# Editing a minibinder against a WGR domain-containing protein

Target, a WGR domain-containing protein from Paenibacillaceae: MMSIKYRNTCSDIEILVKHEESDAVAPYRVNIQSSKNPLSFGNNLASYDSEEQAVKTAEKLCGYYAAAKSNGYYMKGKAFTKPDCEDIEIADVLERDLNEDQFNSLLNRQSIEG

Starting binder: PKEAVKKVFREMIKEQYKANGEELTDEEVERYAEILYNVLMEFVKALGGYVSEDTIYELLIVLSKNPKGNLVLSKERIREFARQLFERLNQ

Backbone model:
């Protein structure tokens, strides 16, 4: 049984915390999907053993997404992607718990040839 | 009417998620049906107020792919949903 514990819609994405009752270890999953297509199931980015931690993490994703888009990145699967730059795994950004300035600095340092 | 179209989407959403090993609450199914209804109406408006069953089918095919790009429902079942949506839109 899966239920939604948190939902936030920002621009063209929807960020969810899903609770999977059958997972005894890390049942709270942070998911990102299209805000216009609930049939696609989206991508699970991280899993937590507490709802509070999952929601805290999910609350940061809209800010990360907006910053990435402002720097020319788009989301592909579980990564922020920009031509001629290394992909940024979203799970790594969440684990590092970067603030806005730190994340913007990361976005500007990922150029391979510029 | 809106409710007739949403009823088709509620059935499709339930089948789509069940085929993926998930079950949704009635509240979540209703929310998703509202979203898909609005997507369909925007699509119809963008095409001048009319869409064929084939065009609805192609929209549903695009929407129904999982993250790996695979369908979880058969094309035949998706075509049936498209036919039902087409019929409800032309009432």
């Amino acid at each position: 049984m899966m239920s939604i514990k948190y939902r936030n819609t920002c621009s063209d994405i929807e960020i969810l915390v899903k609770h999977e009752e059958s997972d005894a270890v890390a049942p709270y999953r942070v998911n990102i999907q299209s805000s216009k297509n609930p049939l696609s199931f989206g991508n699970n980015l991280a899993s937590y053993d507490s709802e509070e931690q999952a929601v805290k993490t999910a609350e940061k994703l809209c800010g990360y997404y907006a910053a990435a888009k402002s720097n020319g990145y788009y989301m592909k699967g579980k990564a922020f992607t920009k031509p001629d730059c290394e992909d940024i795994e979203i799970a790594d950004v969440l684990e590092r718990d970067l603030n806005e300035d730190q994340f913007n600095s990361l976005l500007n340092r990922q150029s391979i040839e510029g | 009417p809106k409710e007739a179209v949403k009823k088709v989407f509620r059935e499709m959403i339930k089948e789509q998620y069940k085929a993926n090993g998930e079950e949704l609450t009635d509240e979540e199914v209703e929310r998703y049906a509202e979203i898909l209804y609005n997507v369909l109406m925007e699509f119809v408006k963008a095409l001048g107020g009319y869409v064929s069953e084939d065009t609805i089918y192609e929209l549903l095919i695009v929407l129904s792919k999982n993250p790996k790009g695979n369908l979880v429902l058969s094309k035949e079942r998706i075509r049936e949903f498209a036919r039902q949506l087409f019929e409800r839109l032309n009432q």

All structures here are computed, so every effect on binding is a prediction rather than a measurement.

## p.Gln16Arg + p.Leu47His

Binder Gln16, in helix 1, lies against target Leu39 and Phe41 and hydrogen-bonds to the Leu39 backbone. Binder Leu47, in helix 2, has no lasting target contact. Together, the edits are predicted to make the design bind worse, so the starting binder remains the current lead.

Arg16 keeps the glutamine's contacts and His47 stays off the interface, but binder Tyr17 no longer rests on target Pro38. That loss may matter, though neither edit can be singled out.

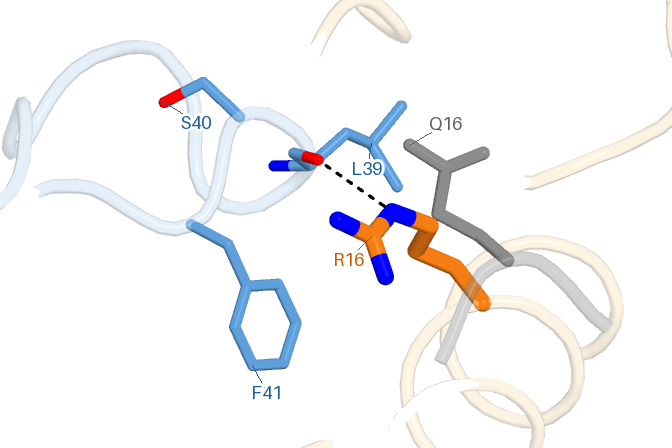
The p.Gln16Arg edit, with the old side chain gray, the new one orange, and target Leu39, Ser40 and Phe41 blue. The close-ups each come from a single predicted structure, whose polar contacts are dashed; only those that persist from model to model count as bonds in the text.

## p.Glu23Ile + p.Arg31His

Binder loop residue Glu23 only grazes target Met1 and Met2. Binder Arg31, in helix 2, forms a salt bridge with target Glu14 but lies against the like-charged target Arg7. Following these edits, the modeled complex is more stable, and both are carried forward.

Ile23 nestles against Met1 and makes a backbone-to-backbone hydrogen bond with Met2. His31 still touches Arg7 and hydrogen-bonds to Glu14. Added nonpolar contact, less repulsion with a mostly neutral histidine, or both could explain the gain.

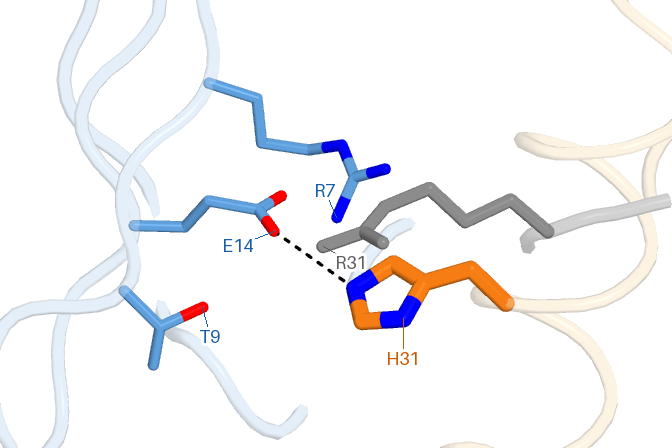
The p.Arg31His edit beside target Arg7, Thr9 and Glu14.

## p.Gly21Ile + p.Leu63His

Binder loop residue Gly21 shares a backbone hydrogen bond with target Met2. Binder Leu63, in helix 3, touches target Asn37 and hydrogen-bonds to it through its own backbone. Prediction places this variant about level with the current lead, which stays.

Both hydrogen bonds survive, as suits bonds made by the backbone, and Ile21 reaches target Met1. Contacts gained and lost elsewhere may offset each other.

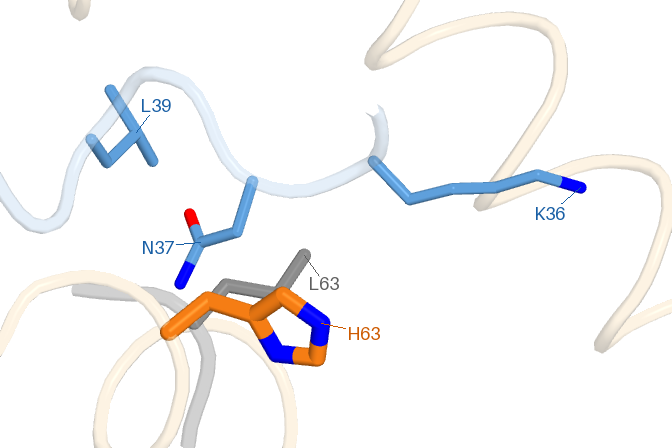
The p.Leu63His edit beside target Lys36, Asn37 and Leu39.

## p.Ile13Leu

Binder Ile13, in helix 1, scarcely reaches target Leu39. It would seem that p.Ile13Leu leaves predicted affinity higher, and the edit joins the current lead.

Leu13 now sits against Leu39. Moving the side chain's branch one carbon outward probably improves the nonpolar fit. Elsewhere, binder Glu22 gains contact with target Phe41 and binder Tyr32 with target Arg7, while binder His31 loses its hydrogen bond to target Glu14.

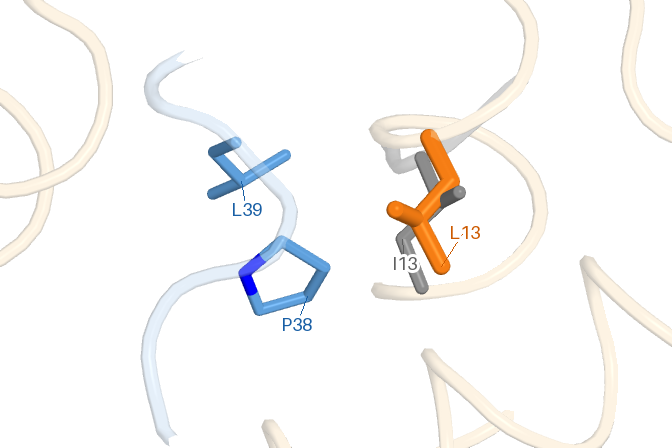
The p.Ile13Leu edit beside target Pro38 and Leu39.

## p.Leu36Tyr

Binder Leu36, in helix 2, presses against target Pro38 and Leu39. The tyrosine substitution greatly reduces predicted affinity and is discarded.

No reliable bound arrangement emerges, so new contacts cannot be described. A plausible inference is that this nonpolar patch cannot accommodate a larger ring tipped with a hydroxyl.

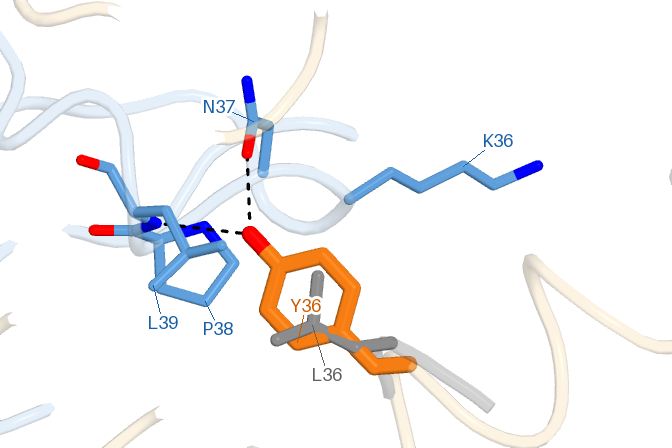
The p.Leu36Tyr edit with target Lys36, Asn37, Pro38 and Leu39.

## p.Glu22Asp

Binder loop residue Glu22 touches target Met2 and Phe41 and forms a salt bridge with target Lys18. The edit is predicted to make the design bind far worse, so Glu22 stays.

Asp22 retains only the Met2 contact, and binder Glu27 loses its salt bridge to target Arg7. Aspartate has the same charge but is one methylene shorter, which suggests that reach matters here.

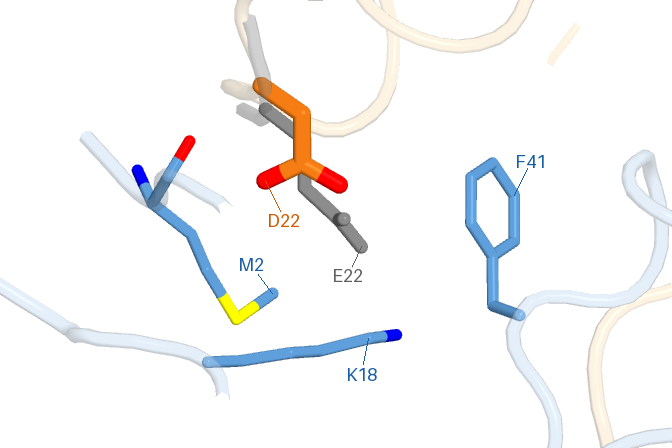
The p.Glu22Asp edit beside target Met2, Lys18 and Phe41.

## p.Ile23Arg + p.Asn66Gly

In the binder's loops, Ile23 contacts target Met1 and the Met2 backbone, while Asn66 brushes target Ser40 and Phe41. Following these edits, the modeled complex is about equally stable, and neither is kept.

Arg23 preserves the isoleucine's contacts and adds a salt bridge to target Glu21, while Gly66 just skims Ser40. The bridge may earn little because pairing charges costs them favorable interactions with water.

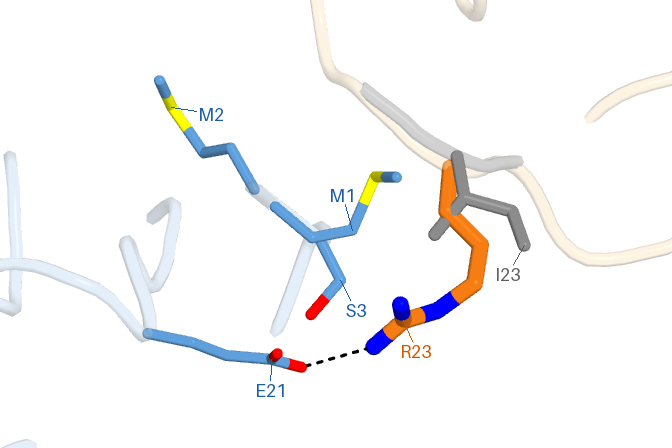
The p.Ile23Arg edit beside target Met1, Met2, Ser3 and Glu21.

## p.Glu22Ser + p.Leu63Ile

Binder Glu22 engages target Met2, Lys18 and Phe41, and binder Leu63 meets target Asn37. Prediction places this variant far below the current lead, and it is dropped.

Ser22 retains only a faint contact with Met2. Ile63 keeps the backbone bond to Asn37 but leans on target Leu39 instead. Given the aspartate result, shortening residue 22 is the likelier cause, although Ile63 may contribute.

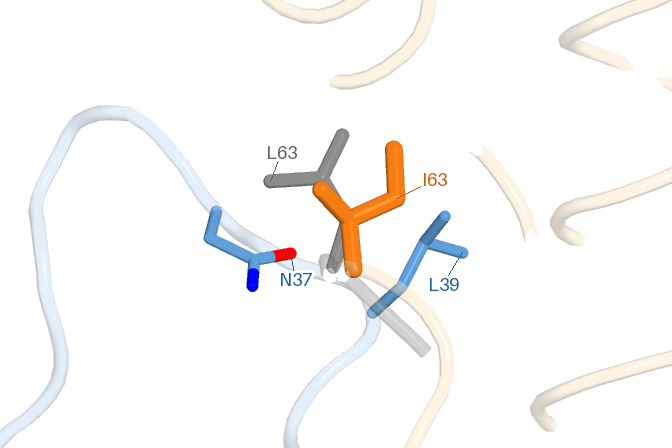
The p.Leu63Ile edit beside target Asn37 and Leu39.

## p.Gly21Tyr

Binder Gly21 hydrogen-bonds to the backbone of target Met2. It would seem that tyrosine leaves predicted affinity about where it was, so glycine stays.

Tyr21 makes the same bond, and its ring finds no steady partner. This position appears to contribute mainly through its backbone.

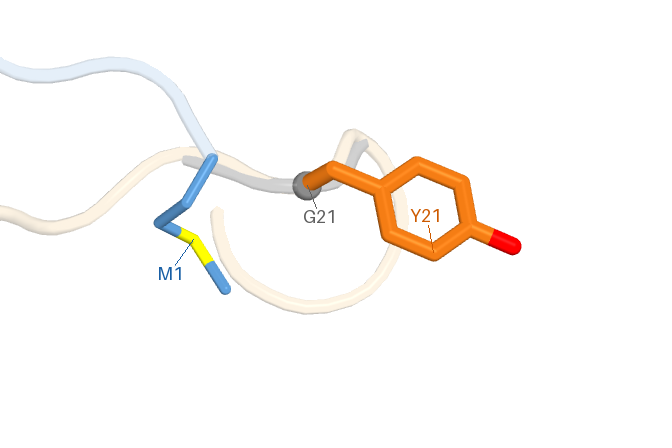
The p.Gly21Tyr edit beside target Met1.

## p.Leu63Val

Binder Leu63 both rests on target Asn37 and hydrogen-bonds to it. The valine substitution is roughly neutral for predicted affinity and is not adopted.

The shorter Val63 loses the packing but keeps the backbone bond, suggesting that this packing is worth little.

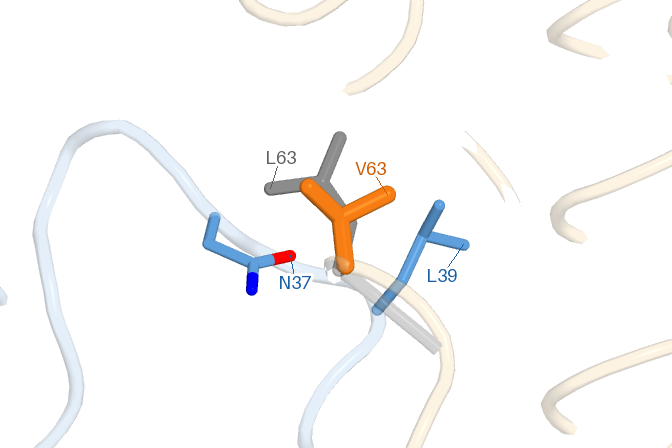
The p.Leu63Val edit beside target Asn37 and Leu39.

## p.Tyr17Arg

Binder Tyr17, in helix 1, lies against target Pro38 and Phe41 and hydrogen-bonds to the Pro38 backbone. Arginine is predicted to make the design bind far worse and is rejected.

Arg17 hydrogen-bonds to target Gln33 and the backbones of Pro38 and Ser40, but loses the ring's packing and brings positive charge near target Lys18. The pose shifts: new polar contacts form, while binder Gly21 and Glu22 let go of target Met2. Those polar contacts apparently cannot replace an aromatic ring against proline and phenylalanine.

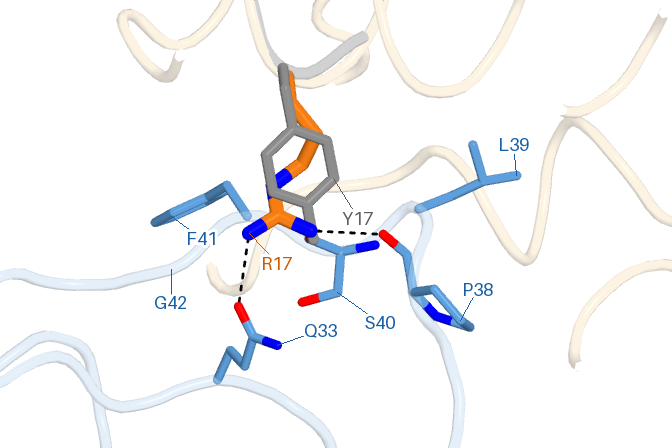
The p.Tyr17Arg edit, with the old binder overlaid on the new pose, near target Gln33, Pro38, Ser40 and Phe41.

## p.Glu27Asp

Binder Glu27, in helix 2, forms a salt bridge with target Arg7. Following the edit, the modeled complex is about as stable as before, and the current lead stands.

Asp27 has no lasting target contact, so this bridge seems dispensable. The same shortening is costly at binder position 22, perhaps because that glutamate also supplies packing.

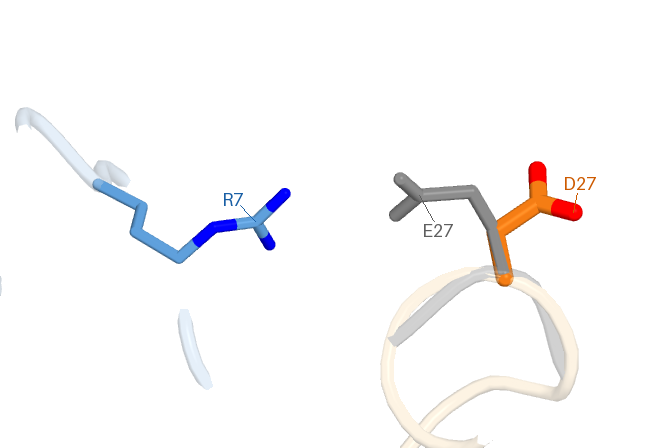
The p.Glu27Asp edit beside target Arg7.

## p.Gln16Ile + p.Glu42Asp

Binder Gln16 touches target Leu39 and Phe41 and bonds to the Leu39 backbone. Binder Glu42, in helix 2, forms a salt bridge with target Lys36. Prediction places the variant roughly level with the current lead, so neither edit is kept.

Ile16 loses the hydrogen bond but still touches both nonpolar residues, while Asp42 hardly reaches Lys36. Unless the edits offset each other, neither polar interaction appears essential.

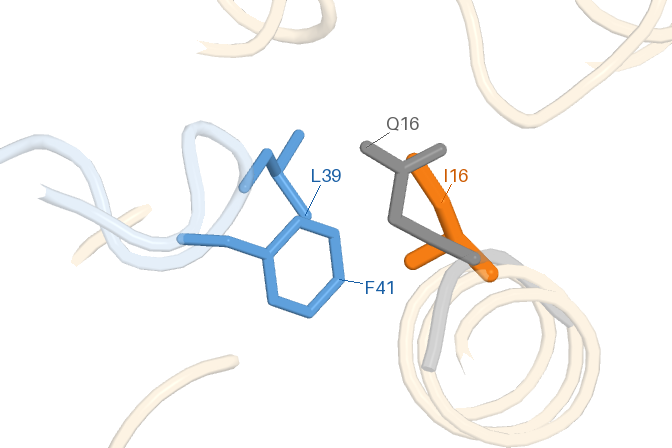
The p.Gln16Ile edit beside target Leu39 and Phe41.

## p.Gln16Ile + p.Asn66Phe

Binder Gln16, against target Leu39 and Phe41, now changes along with binder Asn66, which grazes target Ser40 and Phe41. It would seem that this pair leaves predicted affinity far lower, and it is discarded.

Ile16 touches only Leu39, and Phe66 merely brushes target Asn37 and Ser40. Binder Leu13, Glu22 and Glu27 lose contact with target Leu39, Phe41 and Arg7, respectively. Since Ile16 is tolerated in the previous variant, the bulky Phe66, alone or together with Ile16, may unsettle the interface.

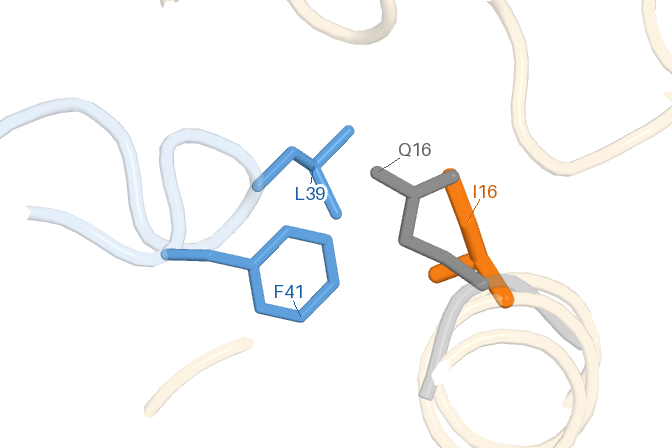
The p.Gln16Ile edit in this variant, with target Leu39 and Phe41.

## p.Leu63Met

Binder Leu63 sits against target Asn37. The methionine substitution is essentially neutral for predicted affinity, so leucine remains.

Met63 preserves both the packing and the backbone hydrogen bond, consistent with a position that accepts several side chains.

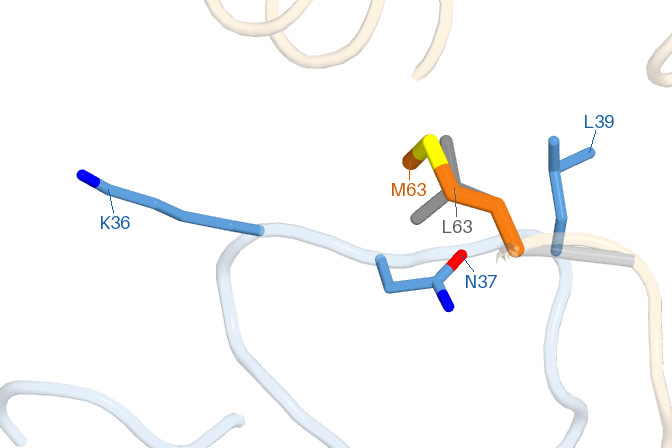
The p.Leu63Met edit beside target Lys36, Asn37 and Leu39.

## p.Asn20Val

Binder Asn20, at the end of helix 1, rests on target Phe41. Valine is predicted to make the design bind far worse and is not kept.

Val20 still touches Phe41, but binder Glu22 no longer does. Binder Glu27 loses its bridge to target Arg7, while binder His31 regains its bond to target Glu14. These changes do not clearly explain so large a drop. Asparagine readily adopts turn conformations that β-branched valine resists, so the adjoining loop may be strained.

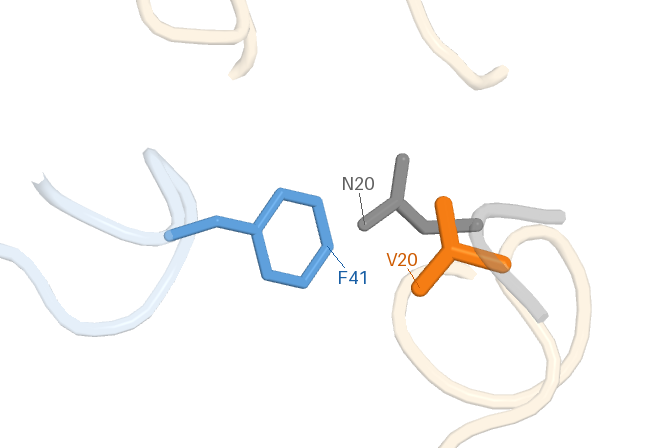
The p.Asn20Val edit beside target Phe41.

## The final design: p.Ile13Leu + p.Glu23Ile + p.Arg31His

The best design overall carries these three edits and is predicted to bind far better than the starting binder, with a confidently modeled interface.

Final binder: PKEAVKKVFREMLKEQYKANGEILTDEEVEHYAEILYNVLMEFVKALGGYVSEDTIYELLIVLSKNPKGNLVLSKERIREFARQLFERLNQ

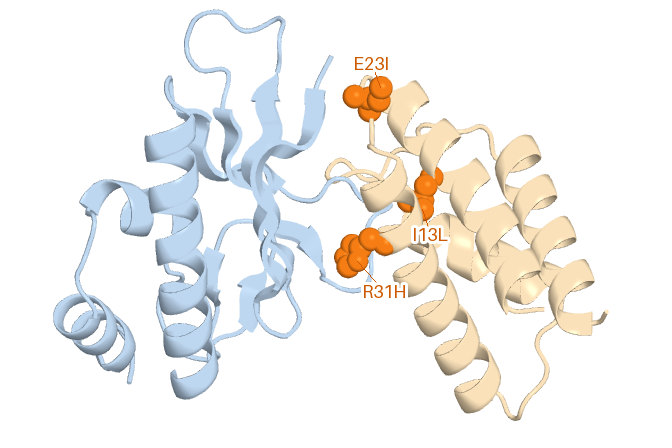
The whole final complex, with the target pale blue, the binder pale orange, and side chains that differ from the start as orange spheres.

## What this target wants from a binder

The predictions favor a close, largely nonpolar fit around target Pro38, Leu39 and Phe41. On the binder, that means leucine at 13 and 36, aromatic Tyr17, and a side chain at 16, such as glutamine or isoleucine, that covers Leu39 and Phe41.

They also favor keeping binder Asn20, the full reach of Glu22 toward target Lys18 and Phe41, and backbone bonds from binder positions 21 and 23 to target Met2. Binder Ile23 and His31 are favored as a pair, the histidine placing less positive charge beside target Arg7.

Binder positions 21, 27 and 63 tolerate some change without predicted gain. The predictions argue against a large ring at 36, a shorter side chain at 22, arginine at 17 and valine at 20, and against pairing Arg16 with His47 or Ile16 with Phe66.